# Side-chain choices for a minibinder against a Crp/Fnr family regulator

How can a small helical protein cover nonpolar side chains while satisfying the polar and charged groups scattered among them? That is the problem posed by this site on a Crp/Fnr family transcriptional regulator from Burkholderiales. All structures and outcomes here are computed predictions, untested by experiment.

Target sequence: MSMNTKATQAPHSGATESSDDWLADGQVRTYRRGQKIIEAGSPLAEWIAISGGAAFLAARVAADTRVAVAALWLGDVIGADSPLGQLAARYDVTALVDVTTIHIPLPRMKDTHAPQRDAATGELYAATASRLQDQITMRLAGNGFQRLISVLATLAAALSSSQRTGAASNSLALPVSQACIGQLSGLSRRQTWIYLGQLAERGWSRTSRTKVTLEGLNAWLSLMSEVEARGLDCIGTVDQCDLTLSRLASGRTALK

Starting binder, 63 residues: MSKNILEYFNKLTPRQFKFVKQLIEFTLKKGNEAMTKEEAKKDLKEIQKEYEKEKGVKISDIK

Structure prediction before any mutation:
């Protein structure tokens, strides 16, 4: 059998020499809030890049039980590694807000001449994987309050990256209910309500019926970096979290 | 422009910035023809200008 499959086609000039060649076979798709981008059990045949909006990855732990694992947003690449592909998804990915994606076909084993695509998708995938691991680690290490804070800070990061117009708001209305936040945090409805009330007492959130709004958004956006630097104890209780957010809000307005 | 979106981009390496910019541009080119398309292009140009000033680089020079 001949193994010479290289260069079977003459090079054709006439294609634009664009630095975005890695997207040439991509297809843009849109999803409304609540639609599944990936359904657990489906084949993973494409890399999926988020080009707008935010989504949540939820692992299936039982037939009717999903656990939110991580938020995904602009620049995240999911699906599968090309040479390792053809695994069925073990997770759902669901739009938190309206989402746009680019679906990029995985190269077949015989199609190895996409180095620009491999470099771009590989770098973004590695960054995505590192960020997902950070989110998972913080959720596993935390007590109930710390898990809630981690979920809120993660939602702030995801949703702030999807804002298009430059209204300089330091508040963020979350597109999920208190009940959903509780489920994402692994908390009862009552415990969620108590913790959100404590945050509201200190001015870091507002609740009205089922809606939650974060206040002091600049502090929330800096919070997980501060936890990484100082340790989980800085958000170990509502009082410790209040001190931490207060310091970030008052001393962290510059982005240099 | 929102400080929140600038903060997101400022955490990217220059190569990551280039790739994310390409994702946005591809989506705008292939996606909806709404009026916000031109506003999004304007925002992206401003974001790139602020990023290049902050990092001391030009994205056009990134391979």
């Amino acid at each position: 059998m001949s193994m010479n499959t290289k260069a079977t086609q003459a090079p054709h000039s006439g294609a634009t020499e664009s630095s975005d060649d890695w997207l040439a076979d991509g297809q843009v798709r849109t999803y409304r809030r609540g639609q599944k981008i990936i359904e657990a059990g489906s084949p993973l045949a494409e890399w999926i890049a988020i080009s707008g909006g935010a989504a949540f990855l939820a692992a299936r732990v039982a037939a009717d039980t999903r656990v939110a694992v991580a938020a995904l947003w602009l620049g995240d690449v999911i699906g599968a590694d090309s040479p390792l592909g053809q695994l069925a998804a073990r997770y759902d990915v669901t739009a938190l807000v309206d989402v746009t994606t680019i679906h990029i076909p995985l190269p077949r084993m015989k199609d190895t001449h996409a180095p620009q695509r491999d470099a771009a998708t590989g770098e973004l995938y590695a960054a995505t994987a590192s960020r997902l691991q950070d989110q998972i680690t913080m959720r596993l290490a935390g007590n109930g309050f710390q898990r809630l804070i981690s979920v809120l800070a993660t939602l702030a990061a995801a949703l702030s990256s999807s804002q298009r117009t430059g209204a300089a708001s330091n508040s963020l209305a979350l597109p999920v209910s208190q009940a959903c936040i509780g489920q994402l945090s692994g908390l009862s409805r009552r415990q969620t309500w108590i913790y959100l009330g404590q945050l509201a007492e200190r001015g870091w959130s507002r609740t009205s019926r089922t809606k939650v709004t974060l206040e002091g958004l600049n502090a929330w956006l800096s919070l997980m970096s501060e936890v990484e630097a100082r340790g989980l104890d800085c958000i170990g209780t509502v009082d410790q979290c209040d001190l931490t957010l207060s310091r970030l809000a008052s001393g962290r307005t510059a982005l240099k | 422009m929102s400080k929140n979106i600038l903060e997101y981009f400022n955490k990217l390496t220059p190569r990551q910035f280039k790739f994310v910019k390409q994702l946005i541009e591809f989506t705008l080119k292939k996606g909806n023809e709404a009026m916000t398309k031109e506003e999004a292009k304007k925002d992206l140009k401003e974001i790139q200008k602020e990023y290049e000033k902050e990092k001391g680089v030009k994205i056009s020079d990134i391979k």

The starting binder's second helix lays F19, L23 and F26 across a surface that includes target W22, V28, I102 and L124, while its first helix sets Y8 against target W73 and L74. Each round alters the best design so far, the incumbent, and is compared with it.

## F19V, L23S and E54D

What is the predicted binding consequence of F19V, L23S and E54D together? Decline, and a steep one.

In the incumbent, F19 rests on target W22, A120, E123 and L124, and binder L23 on target W22, L23, A49 and I102. Binder E54 has no lasting partner. The variant cannot be placed reliably on the target. Loss of nonpolar bulk is a plausible cause, though no substitution is isolated. The starting design stays.

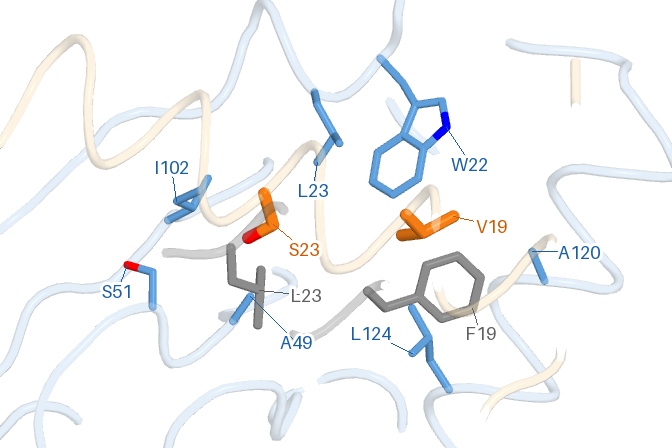
Binder L23S and F19V, with old side chains gray, new ones orange, and target residues including W22, A49, I102 and L124 blue. The close-ups each come from a single predicted structure, whose polar contacts are dashed; the text goes by what most predictions agree on, which may be fewer bonds.

## A34F

Does A34F improve predicted binding, or is it a liability? It improves it greatly, and the variant becomes the incumbent.

Alanine in this binder loop makes no consistent contact, whereas phenylalanine lies against target T30, Y31, R32, D98, V99 and T100. Binder L23 also gains target L124, and binder N32 gains target T100. The broad ring probably buries surface that a methyl group cannot reach, including the carbon portions of polar side chains.

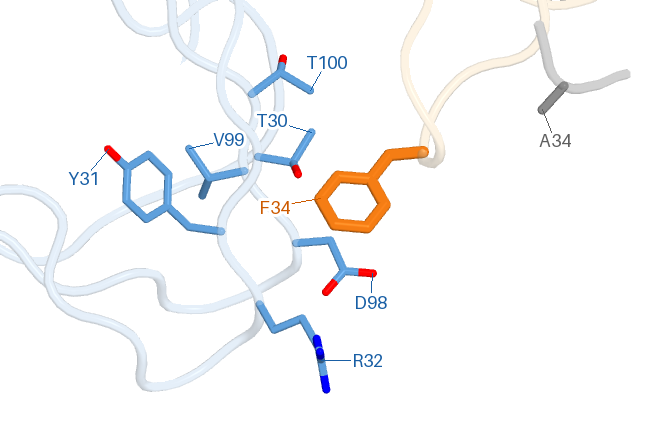
Binder A34F beside target T30, Y31, R32, D98, V99 and T100, with the old binder overlaid on the new pose.

## F26I

Does F26I tend to improve or spoil modelled binding? It tends to spoil it, so F26 stays.

On the binder's second helix, phenylalanine spans target L23, G26, V28 and I102. Isoleucine keeps only target L23 and I102, and binder L23 loses target W22. Binder K30 gains hydrogen bonds to the backbone of target A24 and G26, but these apparently cannot replace the ring's coverage.

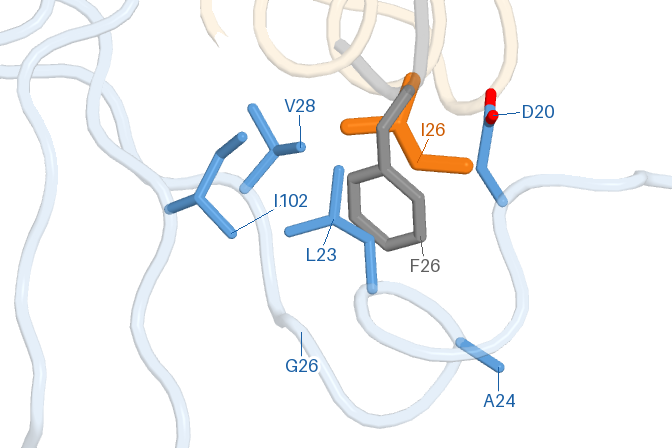
Binder F26I with target L23, G26, V28 and I102.

## Q16D, E33R and A40G

Does the variant with Q16D, E33R and A40G lose or gain predicted affinity? It loses a great deal and is set aside.

Binder Q16 leans on target E123 and A127, and aspartate there puts a negative charge near that glutamate. Binder E33R trades a hydrogen bond to target T30 for a salt bridge with target D98. A40G removes a faint contact with target R164 and puts flexible glycine in the binder's third helix. Contacts with target Y31, T100 and L124 also drop away. Charge repulsion and a less stable helix could both contribute.

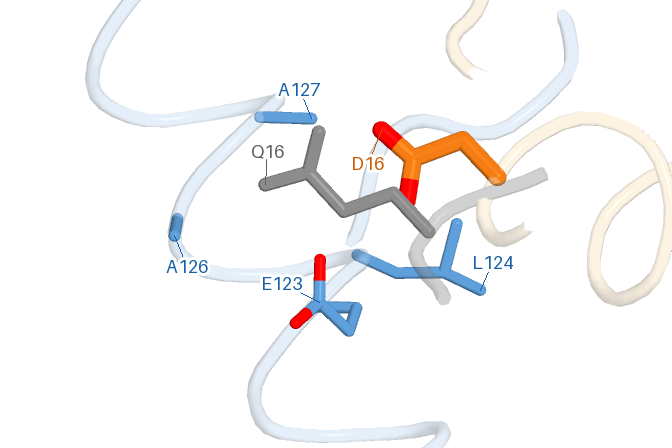
Binder Q16D near target E123 and A127.

## T36S

Would I regret ordering T36S, binding-wise? Not really; predicted binding is about the same.

Neither threonine nor serine at this binder loop position holds a target contact, so the lost methyl group appears dispensable. The incumbent keeps T36.

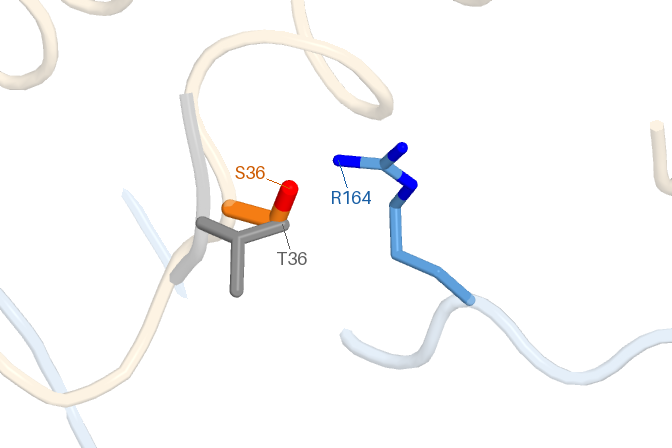
Binder T36S with target R164.

## I5T

What verdict describes the predicted binding consequence of I5T? None, so I5 is retained.

Isoleucine on the binder's first helix only grazes target S161, and threonine just brushes target S160 and Q163. There seems to be little packing to lose.

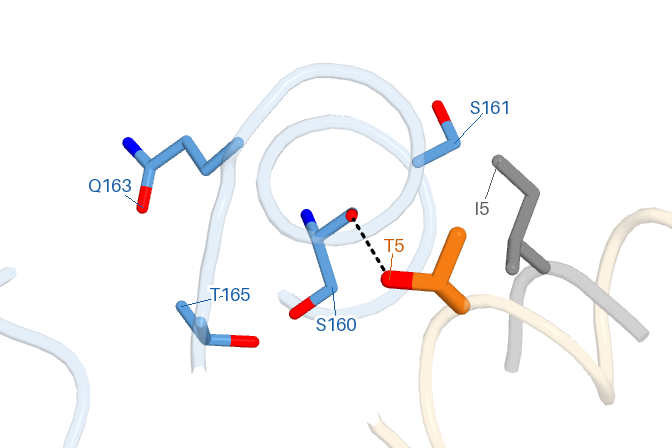
Binder I5T near target S160, S161 and Q163.

## E7R

Does E7R improve computed binding, or is it a liability? Neither; it is essentially neutral and is not carried forward.

Glutamate on the binder's first helix skims target L221, and arginine skims target L221 and S222. Neither forms a salt bridge with the target, which may be why reversing the charge matters little.

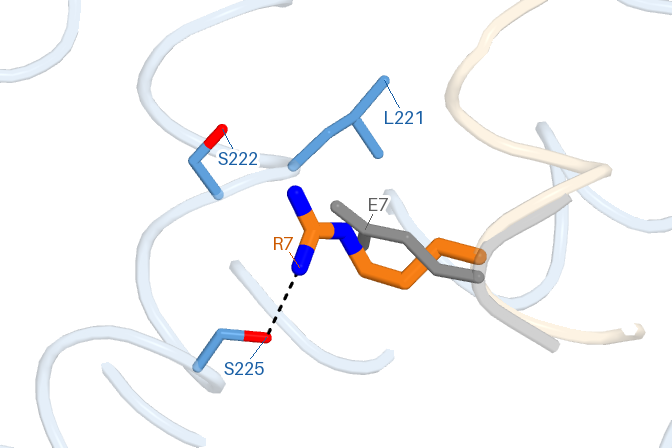
Binder E7R near target L221, S222 and S225.

## Q22K, F34A and E39A

Do Q22K, F34A and E39A together tend to improve or spoil predicted binding? They tend to spoil it, and the incumbent stands.

Binder Q22 touches target D20 and hydrogen-bonds to target W22 and the S19 backbone, while lysine merely rests against that tryptophan. F34A gives up the binder loop's contacts around target Y31 and V99. Binder position 39 has no stable partner in either form. Given the earlier A34F result, losing the ring probably contributes, but the other effects cannot be separated.

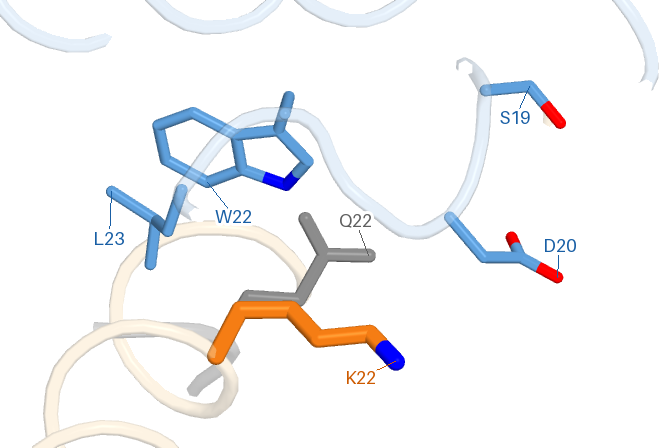
Binder Q22K with target S19, D20 and W22.

## F26K

Does F26K lose or gain predicted affinity relative to the incumbent? It loses affinity, and the binder keeps F26.

Lysine still lies along target L23, V28 and I102 and adds a hydrogen bond to the target L23 backbone, but it misses target G26. Binder F34 also loses target T30 and Y31. As with isoleucine, the likely lesson is that a flat ring covers this surface better.

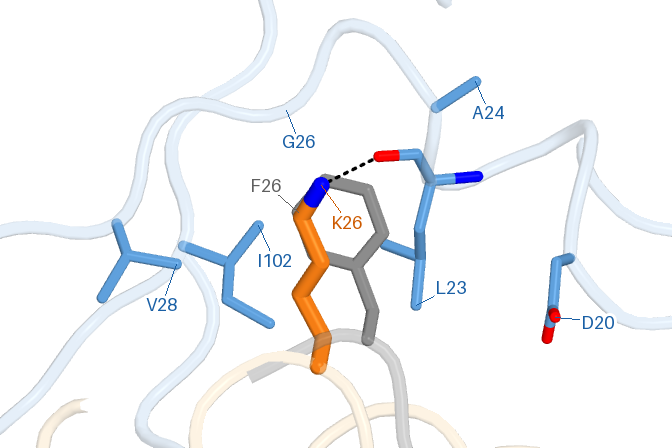
Binder F26K with target L23, G26, V28 and I102.

## E7D

Is E7D something I would regret ordering? Not really; modelled binding hardly changes, and the incumbent remains.

The shorter acid gives up a marginal contact with target L221, while binder N4 gains a hydrogen bond to the backbone of target A157. These changes may be minor or may cancel.

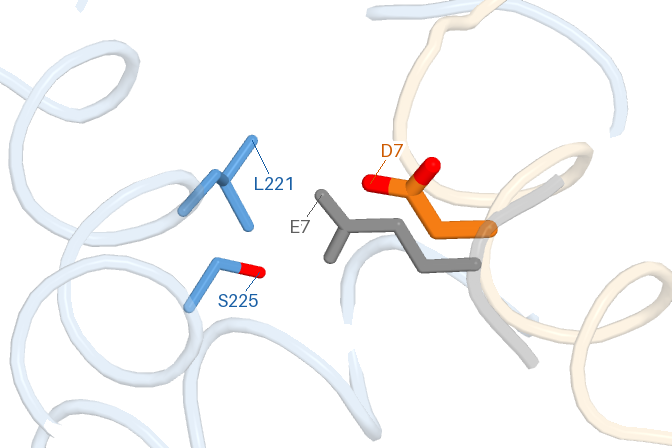
Binder E7D with target L221 and S225.

## A40Y

What is the expected binding consequence of A40Y? None, so A40 stays.

Alanine on the binder's third helix only just reaches target R164. Tyrosine, for all its size, makes only glancing contact with target Q163 and R164, and binder N32 loses target T100. A ring seems to add little without a surface to settle on.

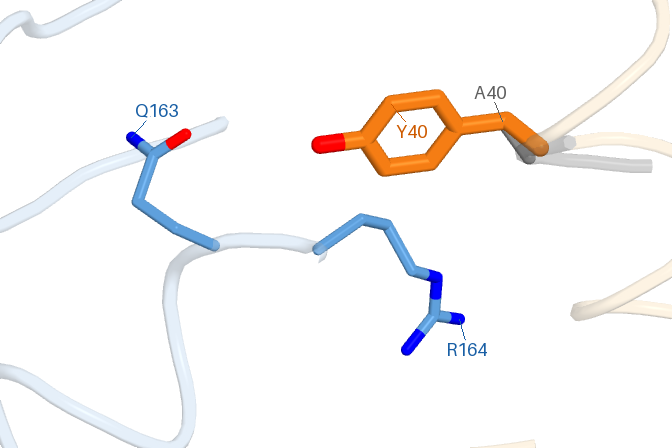
Binder A40Y near target Q163 and R164.

## S2N, I5L and E7R

Does combining S2N, I5L and E7R improve predicted binding, or is it a liability? It improves it, and all three enter the incumbent.

Binder S2 has no regular partner, but asparagine hydrogen-bonds to the backbone of target Q163. Binder L5 lightly touches target L74 as well as S161, and binder R7 now sits against target L221. Some packing elsewhere on target L74, T100 and L124 is lost. Since E7R alone is neutral, the gain presumably involves the other substitutions or the combination.

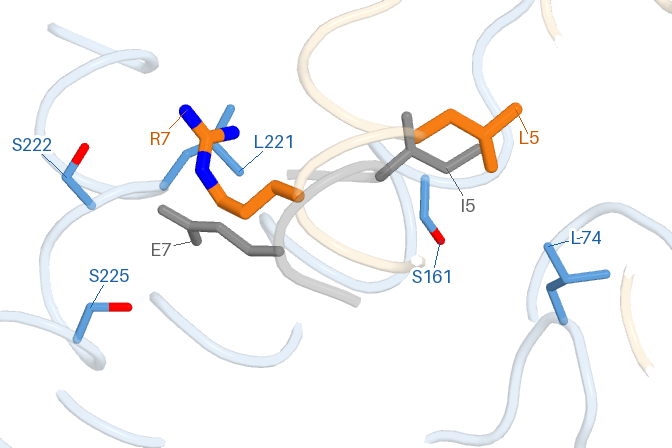
Binder I5L and E7R with target L74, S161 and L221.

## F9Y

Does F9Y tend to improve or spoil computed binding? It tends to spoil it, so F9 is kept.

Phenylalanine here on the incumbent's first helix has no persistent contact, whereas tyrosine meets target L74. Packing on target T100 and L124 returns, but binder N4 loses target S160 and binder R7 loses target L221. The added hydroxyl may disturb how this helix sits, though the mixed contacts leave the cause uncertain.

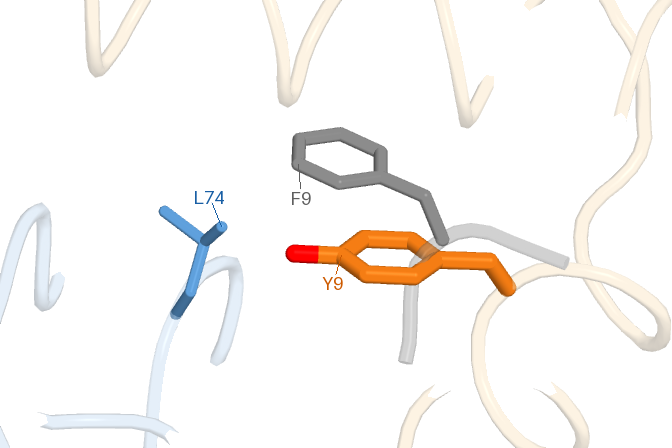
Binder F9Y beside target L74.

## Y8F, Q22R and F34A

Does the variant with Y8F, Q22R and F34A lose or gain predicted affinity? It loses heavily, leaving the incumbent in place.

Without its hydroxyl, binder residue 8 cannot hydrogen-bond to the target L74 backbone, and it exchanges target W73 for G75. Binder Q22R gives up a hydrogen bond to target W22 for faint contacts with target D20, D21 and L23. F34A again vacates the patch around target Y31, and the binder shifts position. Losing the ring probably matters, but the other substitutions' shares are unknown.

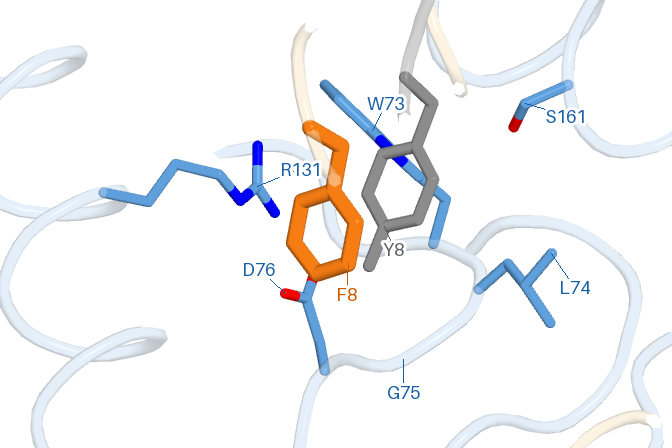
Binder Y8F with target W73, L74, G75 and R131.

## T36D

Would I regret ordering T36D, binding-wise? No, it improves predicted binding and joins the incumbent.

Like threonine, aspartate in this binder loop has no sustained target contact. Binder F19 even loses target W22, and binder E33 loses a salt bridge with target R32, so the contacts do not explain the gain. With serine neutral here, an effect of charge is possible.

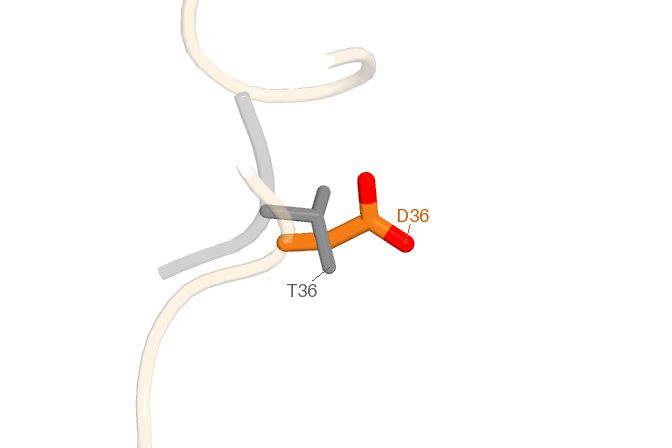
Binder T36D, with no target residue close enough to draw.

## The resulting design

The best design overall carries S2N, I5L, E7R, A34F and T36D. It ranks far above the start, and its interface is predicted with confidence.

Final sequence: MNKNLLRYFNKLTPRQFKFVKQLIEFTLKKGNEFMDKEEAKKDLKEIQKEYEKEKGVKISDIK

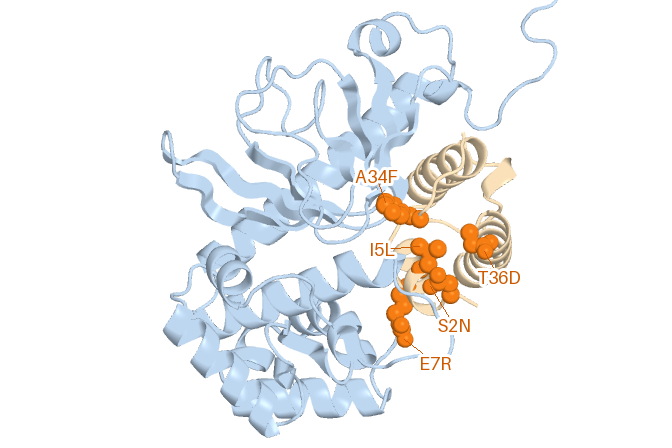
The final complex, with the target pale blue, the binder pale orange and side chains that differ from the start as orange spheres.

## What this target wants

The predictions favor phenylalanine at binder position 34, against the target strands around Y31 and V99, and at 26, over target V28 and I102. Single substitutions support both. They also favor aspartate at binder 36 and, as a group, binder N2, L5 and R7.

The rest of the modelled interface relies on nonpolar binder F19, V20, L23 and I24, hydrogen bonds from binder Y8, Q22, T27 and E33, and salt bridges from binder R15, K29 and E39 to target E123, D20 and R164, respectively. Their individual contributions remain unresolved.

The predictions argue against alanine at binder 34, isoleucine or lysine at 26, and tyrosine at 9. On the less direct evidence of combined substitutions, they also discourage shrinking binder F19 and L23 or placing an acid beside target E123.